# Designing a nanobody against a PadR domain

The nanobody covers a surface of β-strands, with neighbouring loops and a stretch of helix, on a PadR N-terminal domain-containing transcription regulator from unclassified Candidatus Heimdallarchaeota. The surface mixes acidic side chains, lysines and hydrophobic patches. All structures and binding effects here are computed, and none has been tested by experiment.

Target: MSIDSLLPKWTTEFKKGYSKPLILFALAKVEKSYAYLLTKKILELTKGEISIAGSNIYPMLAKLEEDNLIASQLDESDRKFYLLTQKGKEFLGKLEIEIQKFNSSMHEIINPNQSHGDM

Starting nanobody: QVQLQESGGGLVQAGGSLRLSCTVSGRTYSLTNVGWFRQAAGKGREFVAAMNTVEDKTYHTDSVKGRFTISKDSAKNTMYLQMNSLKPEDTAVYYCAHTRRSKNLDSPERYDNWGQGTQVTVSS

The two are predicted to dock like this:
Amino acid sequence: MSIDSLLPKWTTEFKKGYSKPLILFALAKVEKSYAYLLTKKILELTKGEISIAGSNIYPMLAKLEEDNLIASQLDESDRKFYLLTQKGKEFLGKLEIEIQKFNSSMHEIINPNQSHGDM
Amino acid sequence: QVQLQESGGGLVQAGGSLRLSCTVSGRTYSLTNVGWFRQAAGKGREFVAAMNTVEDKTYHTDSVKGRFTISKDSAKNTMYLQMNSLKPEDTAVYYCAHTRRSKNLDSPERYDNWGQGTQVTVSS
Repeated sequence: MSIDSLLPKWTTEFKKGYSKPLILFALAKVEKSYAYLLTKKILELTKGEISIAGSNIYPMLAKLEEDNLIASQLDESDRKFYLLTQKGKEFLGKLEIEIQKFNSSMHEIINPNQSHGDM
Repeated sequence: QVQLQESGGGLVQAGGSLRLSCTVSGRTYSLTNVGWFRQAAGKGREFVAAMNTVEDKTYHTDSVKGRFTISKDSAKNTMYLQMNSLKPEDTAVYYCAHTRRSKNLDSPERYDNWGQGTQVTVSS
């Protein structure tokens, strides 16, 4: 398998770990949203780097709702929209800290000559 | 299916207080909107208060505003109606109801699941 064939597979794989966190971050920014608009917001927030197919977002939303990190309600036209629960807001704050710590470590691995605080 | 059970009703003198409870069972993954309605003898169901439990937004009819407070205990799947400064005109059967709908929470037809009711009687 060529480098050009391997690289997209590896990048797709590590980006999948951010899908559920990005759903939470998008809901924090927009307060409430339909599933289809969440996929568009995530693409916008990641500047095209992460695209979640419409069919793939529903299992993720179901799991987040099962964990009580998000909730769903119906609008005036009985369309389902999603929003963060209070637990979800609190969880996202803690998760943000963990993501920042991990990203800082990865940045140092990739750029070993850069001094702390210059980033 | 969502099921609702009211408790806490009774007889109280005017100016007194009662706290009604609405325990929700069989709910889906998210509990969203609960309303309190009341029905005096010979009358239809009247909106009292409602809460969007996810956004923590509350709504009260004008006649109870400042006297009644709706709240939740998410750990117990329970909604409360604290009723202060009770008046004889507050005498009714009080019902809690549930809906996933987020709009028109003052309209009883928007609610799909209802409790059996609890009697509140306020004597002069």

Numbering runs sequentially along each chain, without an antibody scheme. Every edit is to the nanobody, and each trial is compared with the parent, the best design up to that point. The starting design has no reliably modelled position on the target.

Trial 1. Ser30Asn, in CDR1, gives a predicted gain. Asn30 hydrogen-bonds to target Glu65 and Ser72, including the Ser72 backbone, and rests against Ala71. Its amide reaches farther than a serine hydroxyl, which may help locate the loop. This design becomes the parent.

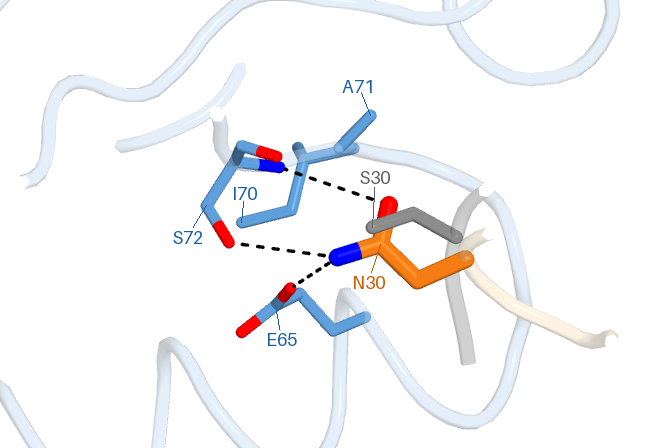
Ser30Asn beside target Glu65, Ala71 and Ser72, with the old side chain gray, the new one orange and target residues blue. Here and below, any dashes link polar atoms that lie close in one sampled model; the text follows the consensus of the predictions, so the two can differ.

Trial 2. Tyr29Arg and Asn30Tyr in CDR1, with Ser102Asn in CDR3, rank far lower. In the parent, Tyr29 lies against target Glu65 and Glu66, while Ser102 touches Gln73 and Phe81 and hydrogen-bonds to the Leu74 backbone. The variant, which also gives up the Asn30 amide, cannot be placed reliably, and no single edit can be blamed.

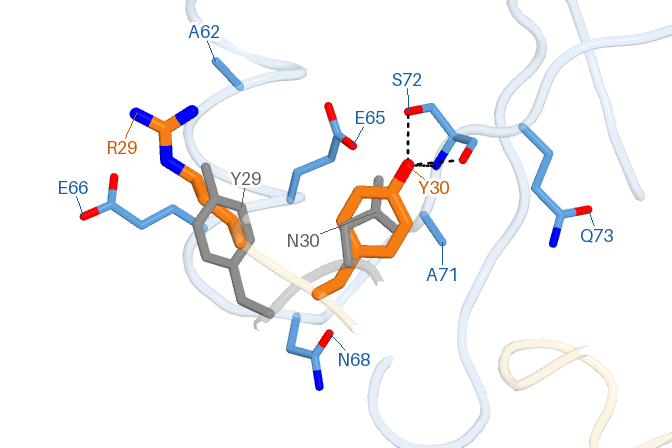
Asn30Tyr and Tyr29Arg near target Glu65, Glu66 and Ser72.

Trial 3. Tyr29Phe with Arg100Thr, in CDR3, brings a large predicted loss. The parent's Arg100 pairs backbone to backbone with target Leu74 but sits near the like-charged Lys80. Threonine might be expected to ease that repulsion, yet no dependable complex emerges.

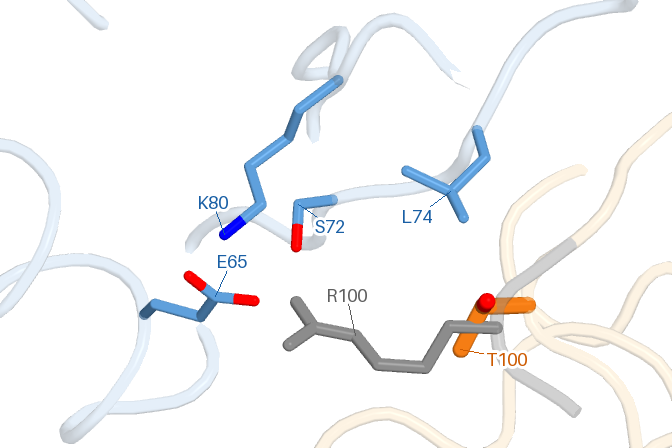
Arg100Thr near target Leu74 and Lys80.

Trial 4. Tyr29Phe with Thr32Asn, both in CDR1, is predicted to strengthen binding. Phe29 keeps the ring against target Glu65 and Glu66 and adds a backbone hydrogen bond to Asn68, so the tyrosine hydroxyl appears dispensable. Asn32 only grazes target Ser72 and Gln73, where threonine packed against Gln73. The credit cannot be divided, and both edits are carried forward.

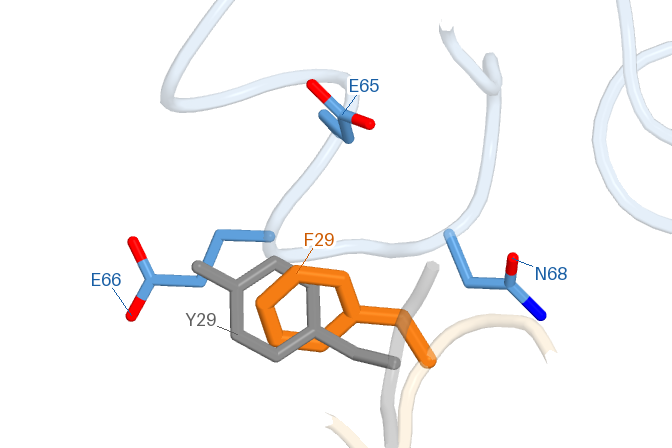
Tyr29Phe beside target Glu65, Glu66 and Asn68.

Trial 5. Asn33Ser in CDR1, with Arg100Thr and Ser102Glu, ranks far below the parent. Asn33 only brushes target Gln73, but the other two positions hold CDR3 against the Leu74 backbone. The variant has no convincing binding position from which to read a cause.

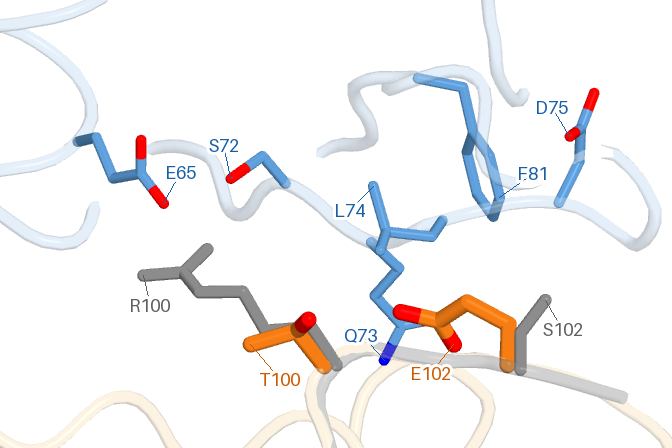
Ser102Glu and Arg100Thr, overlaid on the parent's pose, near target Gln73, Leu74 and Phe81.

Trial 6. Arg100Thr alone is predicted to weaken binding greatly. The complex again becomes uncertain, so this edit could account for trials 3 and 5. The contacts do not explain why, since Arg100 bonds to target Leu74 through backbone atoms that threonine also has.

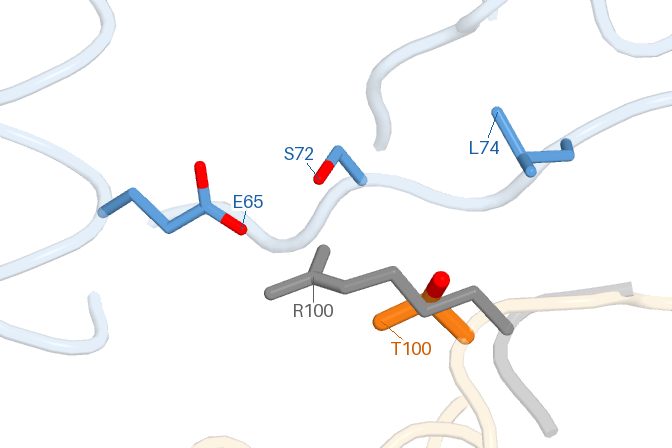
Arg100Thr near target Ser72 and Leu74.

Trial 7. Asn33Asp, Arg100Asn and Ser102Leu together produce a large predicted loss. Leucine cannot make the Ser102 side-chain hydrogen bond to target Leu74, and the other edits make the binder more negative against an acid-rich surface. Either could matter, but the variant cannot be positioned well enough to tell.

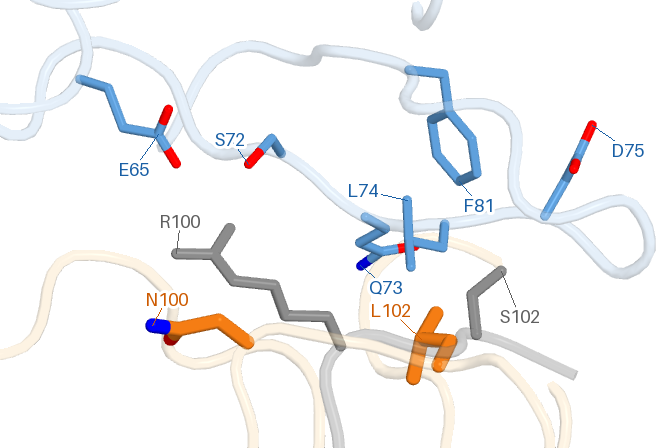
Ser102Leu and Arg100Asn near target Leu74, Asp75 and Phe81.

Trial 8. With Asn32Asp, Arg101Glu and Ser102Asn, the design ranks far lower. The parent's Arg101, in CDR3, lies on target Leu74 and forms a salt bridge with Asp78. Reversing its charge would set acid against acid, a plausible but unisolated reason why no reliable complex is found.

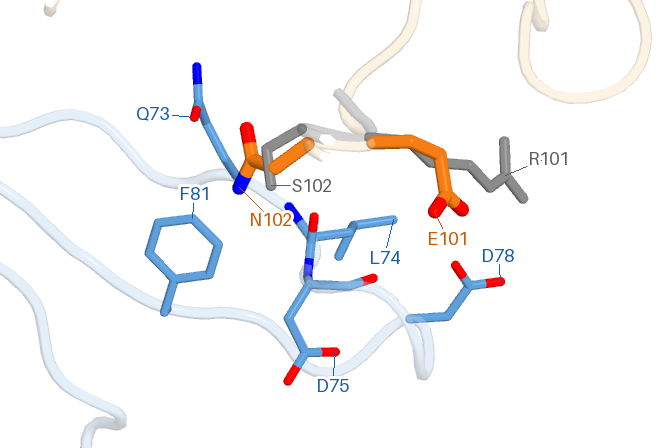
Ser102Asn and Arg101Glu, overlaid on the parent's pose, near target Leu74, Asp78 and Phe81.

Trial 9. Ser102Glu alone gives a predicted loss. Glutamate gains a salt bridge to target Lys32 and keeps the Phe81 contact and the backbone pairing with Leu74. It gives up serine's packing against Gln73 and its side-chain hydrogen bond to the Leu74 backbone. In this parent, the new charge pair apparently does not repay that cost.

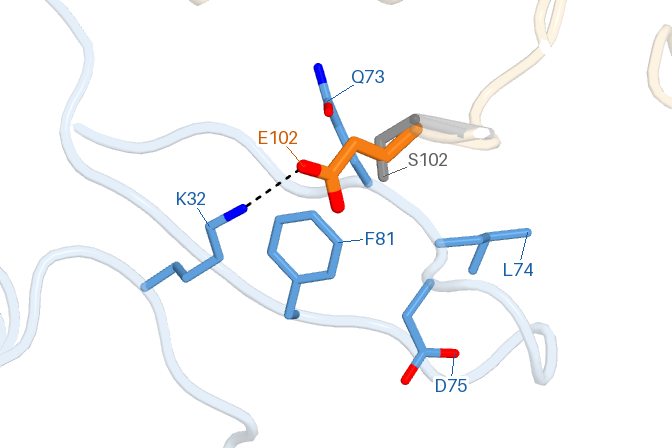
Ser102Glu among target Lys32, Gln73, Leu74 and Phe81.

Trial 10. Phe29Ile with Asn33Thr leaves predicted binding about level. Ile29 touches target Asn68 but leaves Glu65 and Glu66, and binder Glu55 loses contact with target Leu83. Meanwhile, binder Thr33 and Asn32 gain hydrogen bonds to target Gln73, and Asn32 also bonds to the Ser72 backbone. Gains and losses may cancel, and the parent stays.

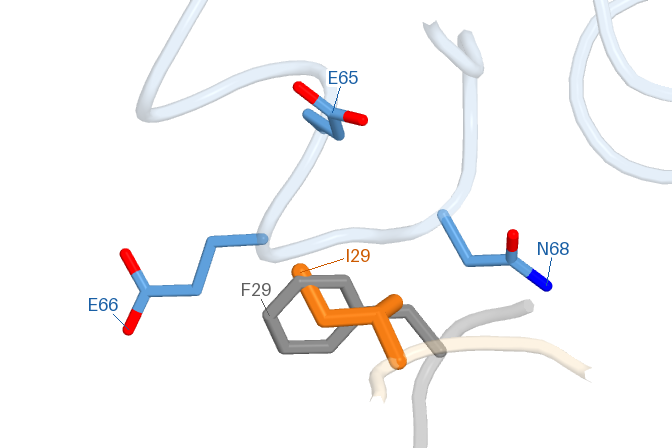
Phe29Ile beside target Glu65, Glu66 and Asn68.

Trial 11. Arg101Lys ranks lower. Lysine keeps the charge but makes only glancing contact with target Leu74 and Asp78, in place of arginine's packing and salt bridge. The reach and broad guanidinium group of arginine probably matter here.

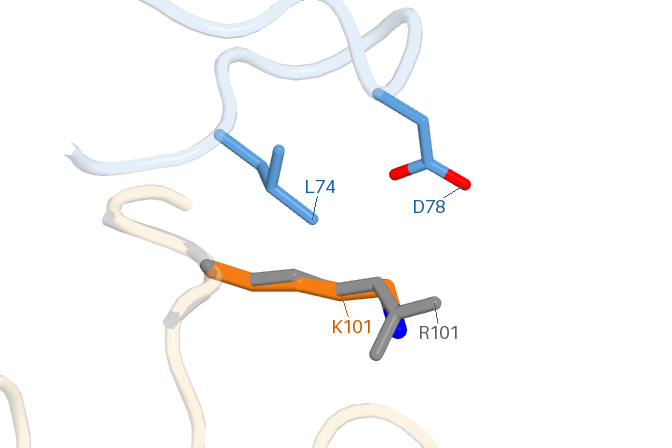
Arg101Lys beside target Leu74 and Asp78.

Trial 12. Val54Ile and Glu55Ile in CDR2, with Ser102Glu, yield a predicted gain. Ile54 covers target Ala71 and Leu83 as valine did, while Ile55 has less contact with Leu83 than glutamate had. Glu102 again bridges to target Lys32, and binder Asn32 gains hydrogen bonds to target Gln73 and the Ser72 backbone. Because Ser102Glu alone ranked lower, the CDR2 pair seems to supply the benefit or make the glutamate acceptable. All three edits enter the parent.

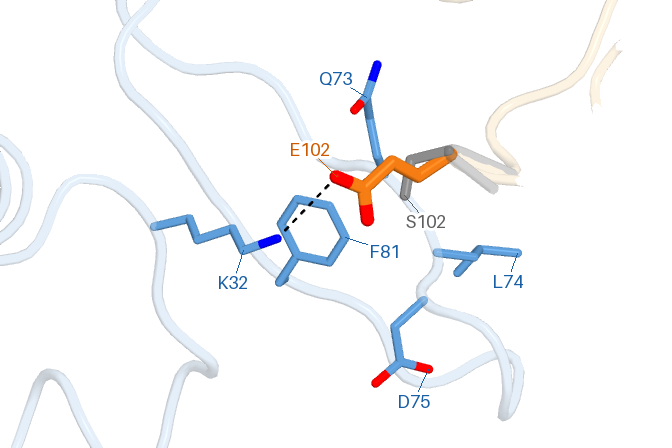
Ser102Glu among target Lys32, Gln73, Leu74 and Phe81.

Trial 13. Asn33Ser is predicted to strengthen binding. Serine hydrogen-bonds to target Gln73, which asparagine only skimmed, suggesting that a short hydroxyl side chain fits better, as threonine also made this bond. Binder Ile54 now packs against Gln73 too, and binder Asn104 bonds to target Glu76 as binder Lys103 loses contact with it. The edit is kept.

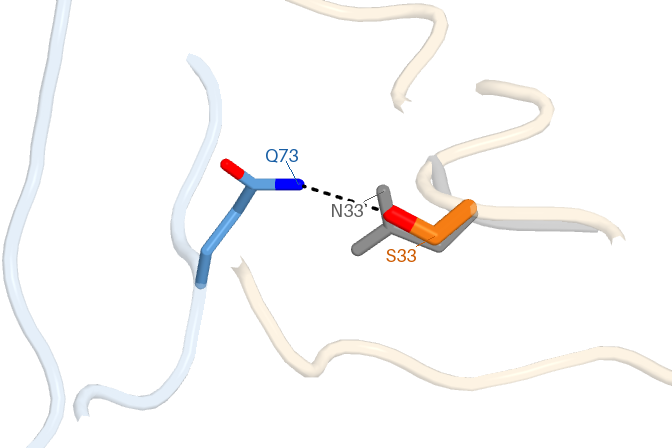
Asn33Ser beside target Gln73.

Trial 14. Asn52Tyr in CDR2, with Asn104Ser in CDR3, ranks far lower. The parent's Asn52 hydrogen-bonds to target Gln73, and its Asn104 to Glu76. A bulky ring may crowd the first site and serine may fall short at the second, but the modelled complex is too uncertain to say.

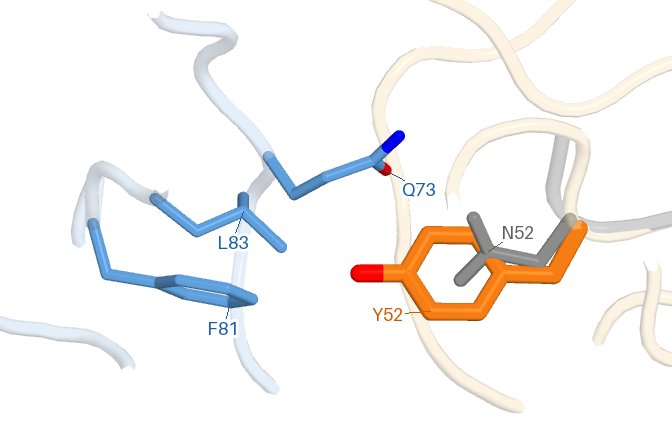
Asn52Tyr near target Gln73, Phe81 and Leu83.

Trial 15. A large predicted loss follows Phe29Trp, Ile55Phe and Arg101Pro, with no trustworthy binding position. Proline removes the salt bridge to target Asp78 and constrains the CDR3 backbone. Larger side chains must also fit near target Glu65, Glu66 and Leu83. These possible costs cannot be separated.

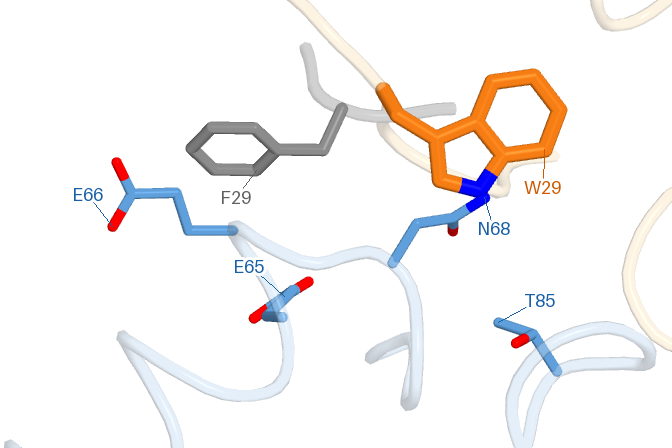
Phe29Trp, overlaid on the parent's pose, near target Glu65, Glu66 and Asn68.

Trial 16. Arg100Thr, in the present parent, makes little predicted difference. Threonine keeps the backbone bond to target Leu74 and removes the like charge near Lys80. The contrast with trial 6 suggests that contacts gained since then make the interface more tolerant. Arg100 is retained.

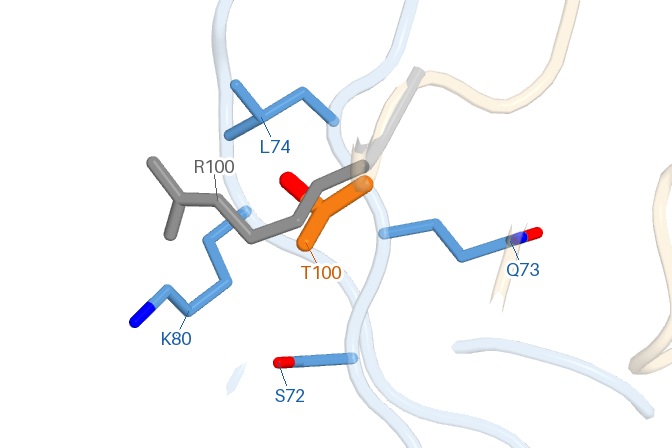
Arg100Thr beside target Leu74 and Lys80.

Trial 17. Asn52His is predicted to weaken binding sharply. The parent's hydrogen bond to target Gln73 gives way to a complex that cannot be modelled reliably. Histidine can also form hydrogen bonds, so this result, like trial 14, suggests that a ring fits poorly here.

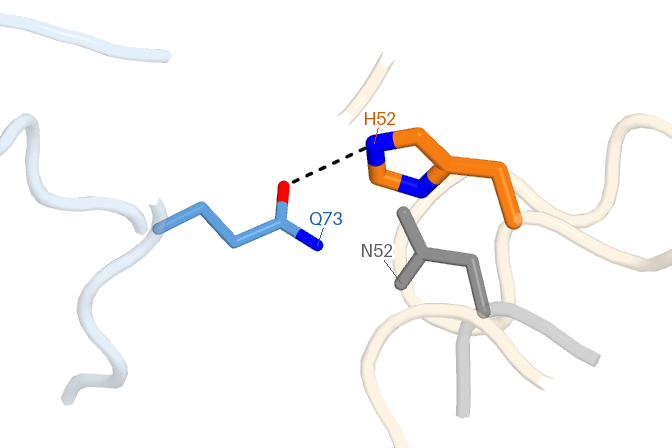
Asn52His near target Gln73.

Trial 18. Phe29His ranks about the same. Histidine lies against target Glu65 and Glu66 as phenylalanine does, so a polar ring of similar size appears to serve equally well. The parent keeps Phe29.

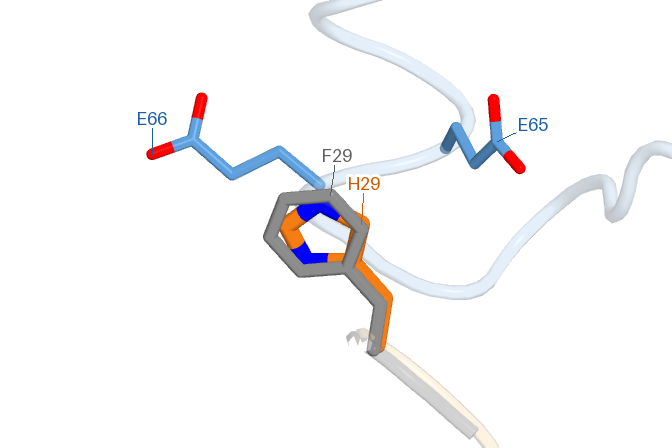
Phe29His beside target Glu65 and Glu66.

The best design comes from trial 13 and carries Tyr29Phe, Ser30Asn, Thr32Asn, Asn33Ser, Val54Ile, Glu55Ile and Ser102Glu. It ranks far above the start, although confidence in its predicted interface is only moderate.

Final nanobody: QVQLQESGGGLVQAGGSLRLSCTVSGRTFNLNSVGWFRQAAGKGREFVAAMNTIIDKTYHTDSVKGRFTISKDSAKNTMYLQMNSLKPEDTAVYYCAHTRREKNLDSPERYDNWGQGTQVTVSS

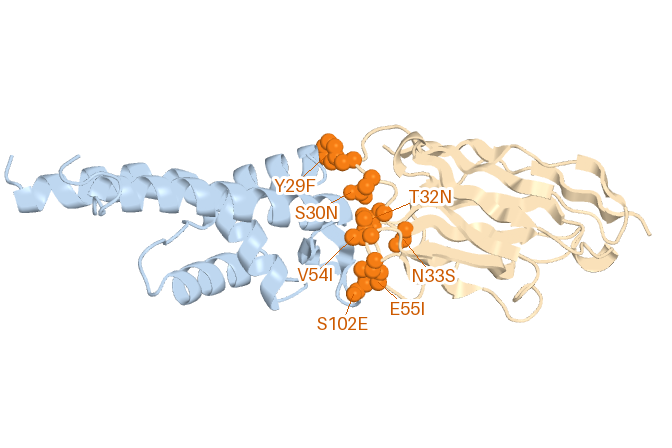
The final complex, with the target pale blue, the binder pale orange and side chains that differ from the start as orange spheres.

The predictions favor a binder centred on target Gln73 and Leu74. Compact polar side chains at binder positions 32, 33 and 52 (asparagine, serine and asparagine) hydrogen-bond to Gln73, while the backbone at binder positions 100 and 102 pairs with Leu74. An aliphatic side chain at binder position 54 covers target Ala71 and Leu83, and a modest ring at position 29 suits target Glu65 and Glu66. Binder Asn30 gives the first predicted gain, though it is not among the final contacts.

Around this centre, the models favor binder Arg101 opposite target Asp78, and binder Asn104 and Arg110 opposite target Glu76. Binder Glu102 pairs with target Lys32 and packs against Phe81, but belongs to a higher-ranking design only alongside the CDR2 isoleucines. The predictions argue against a ring at binder position 52, against replacing Arg101 even with lysine, and against changing Arg100 before the rest of the interface is well established.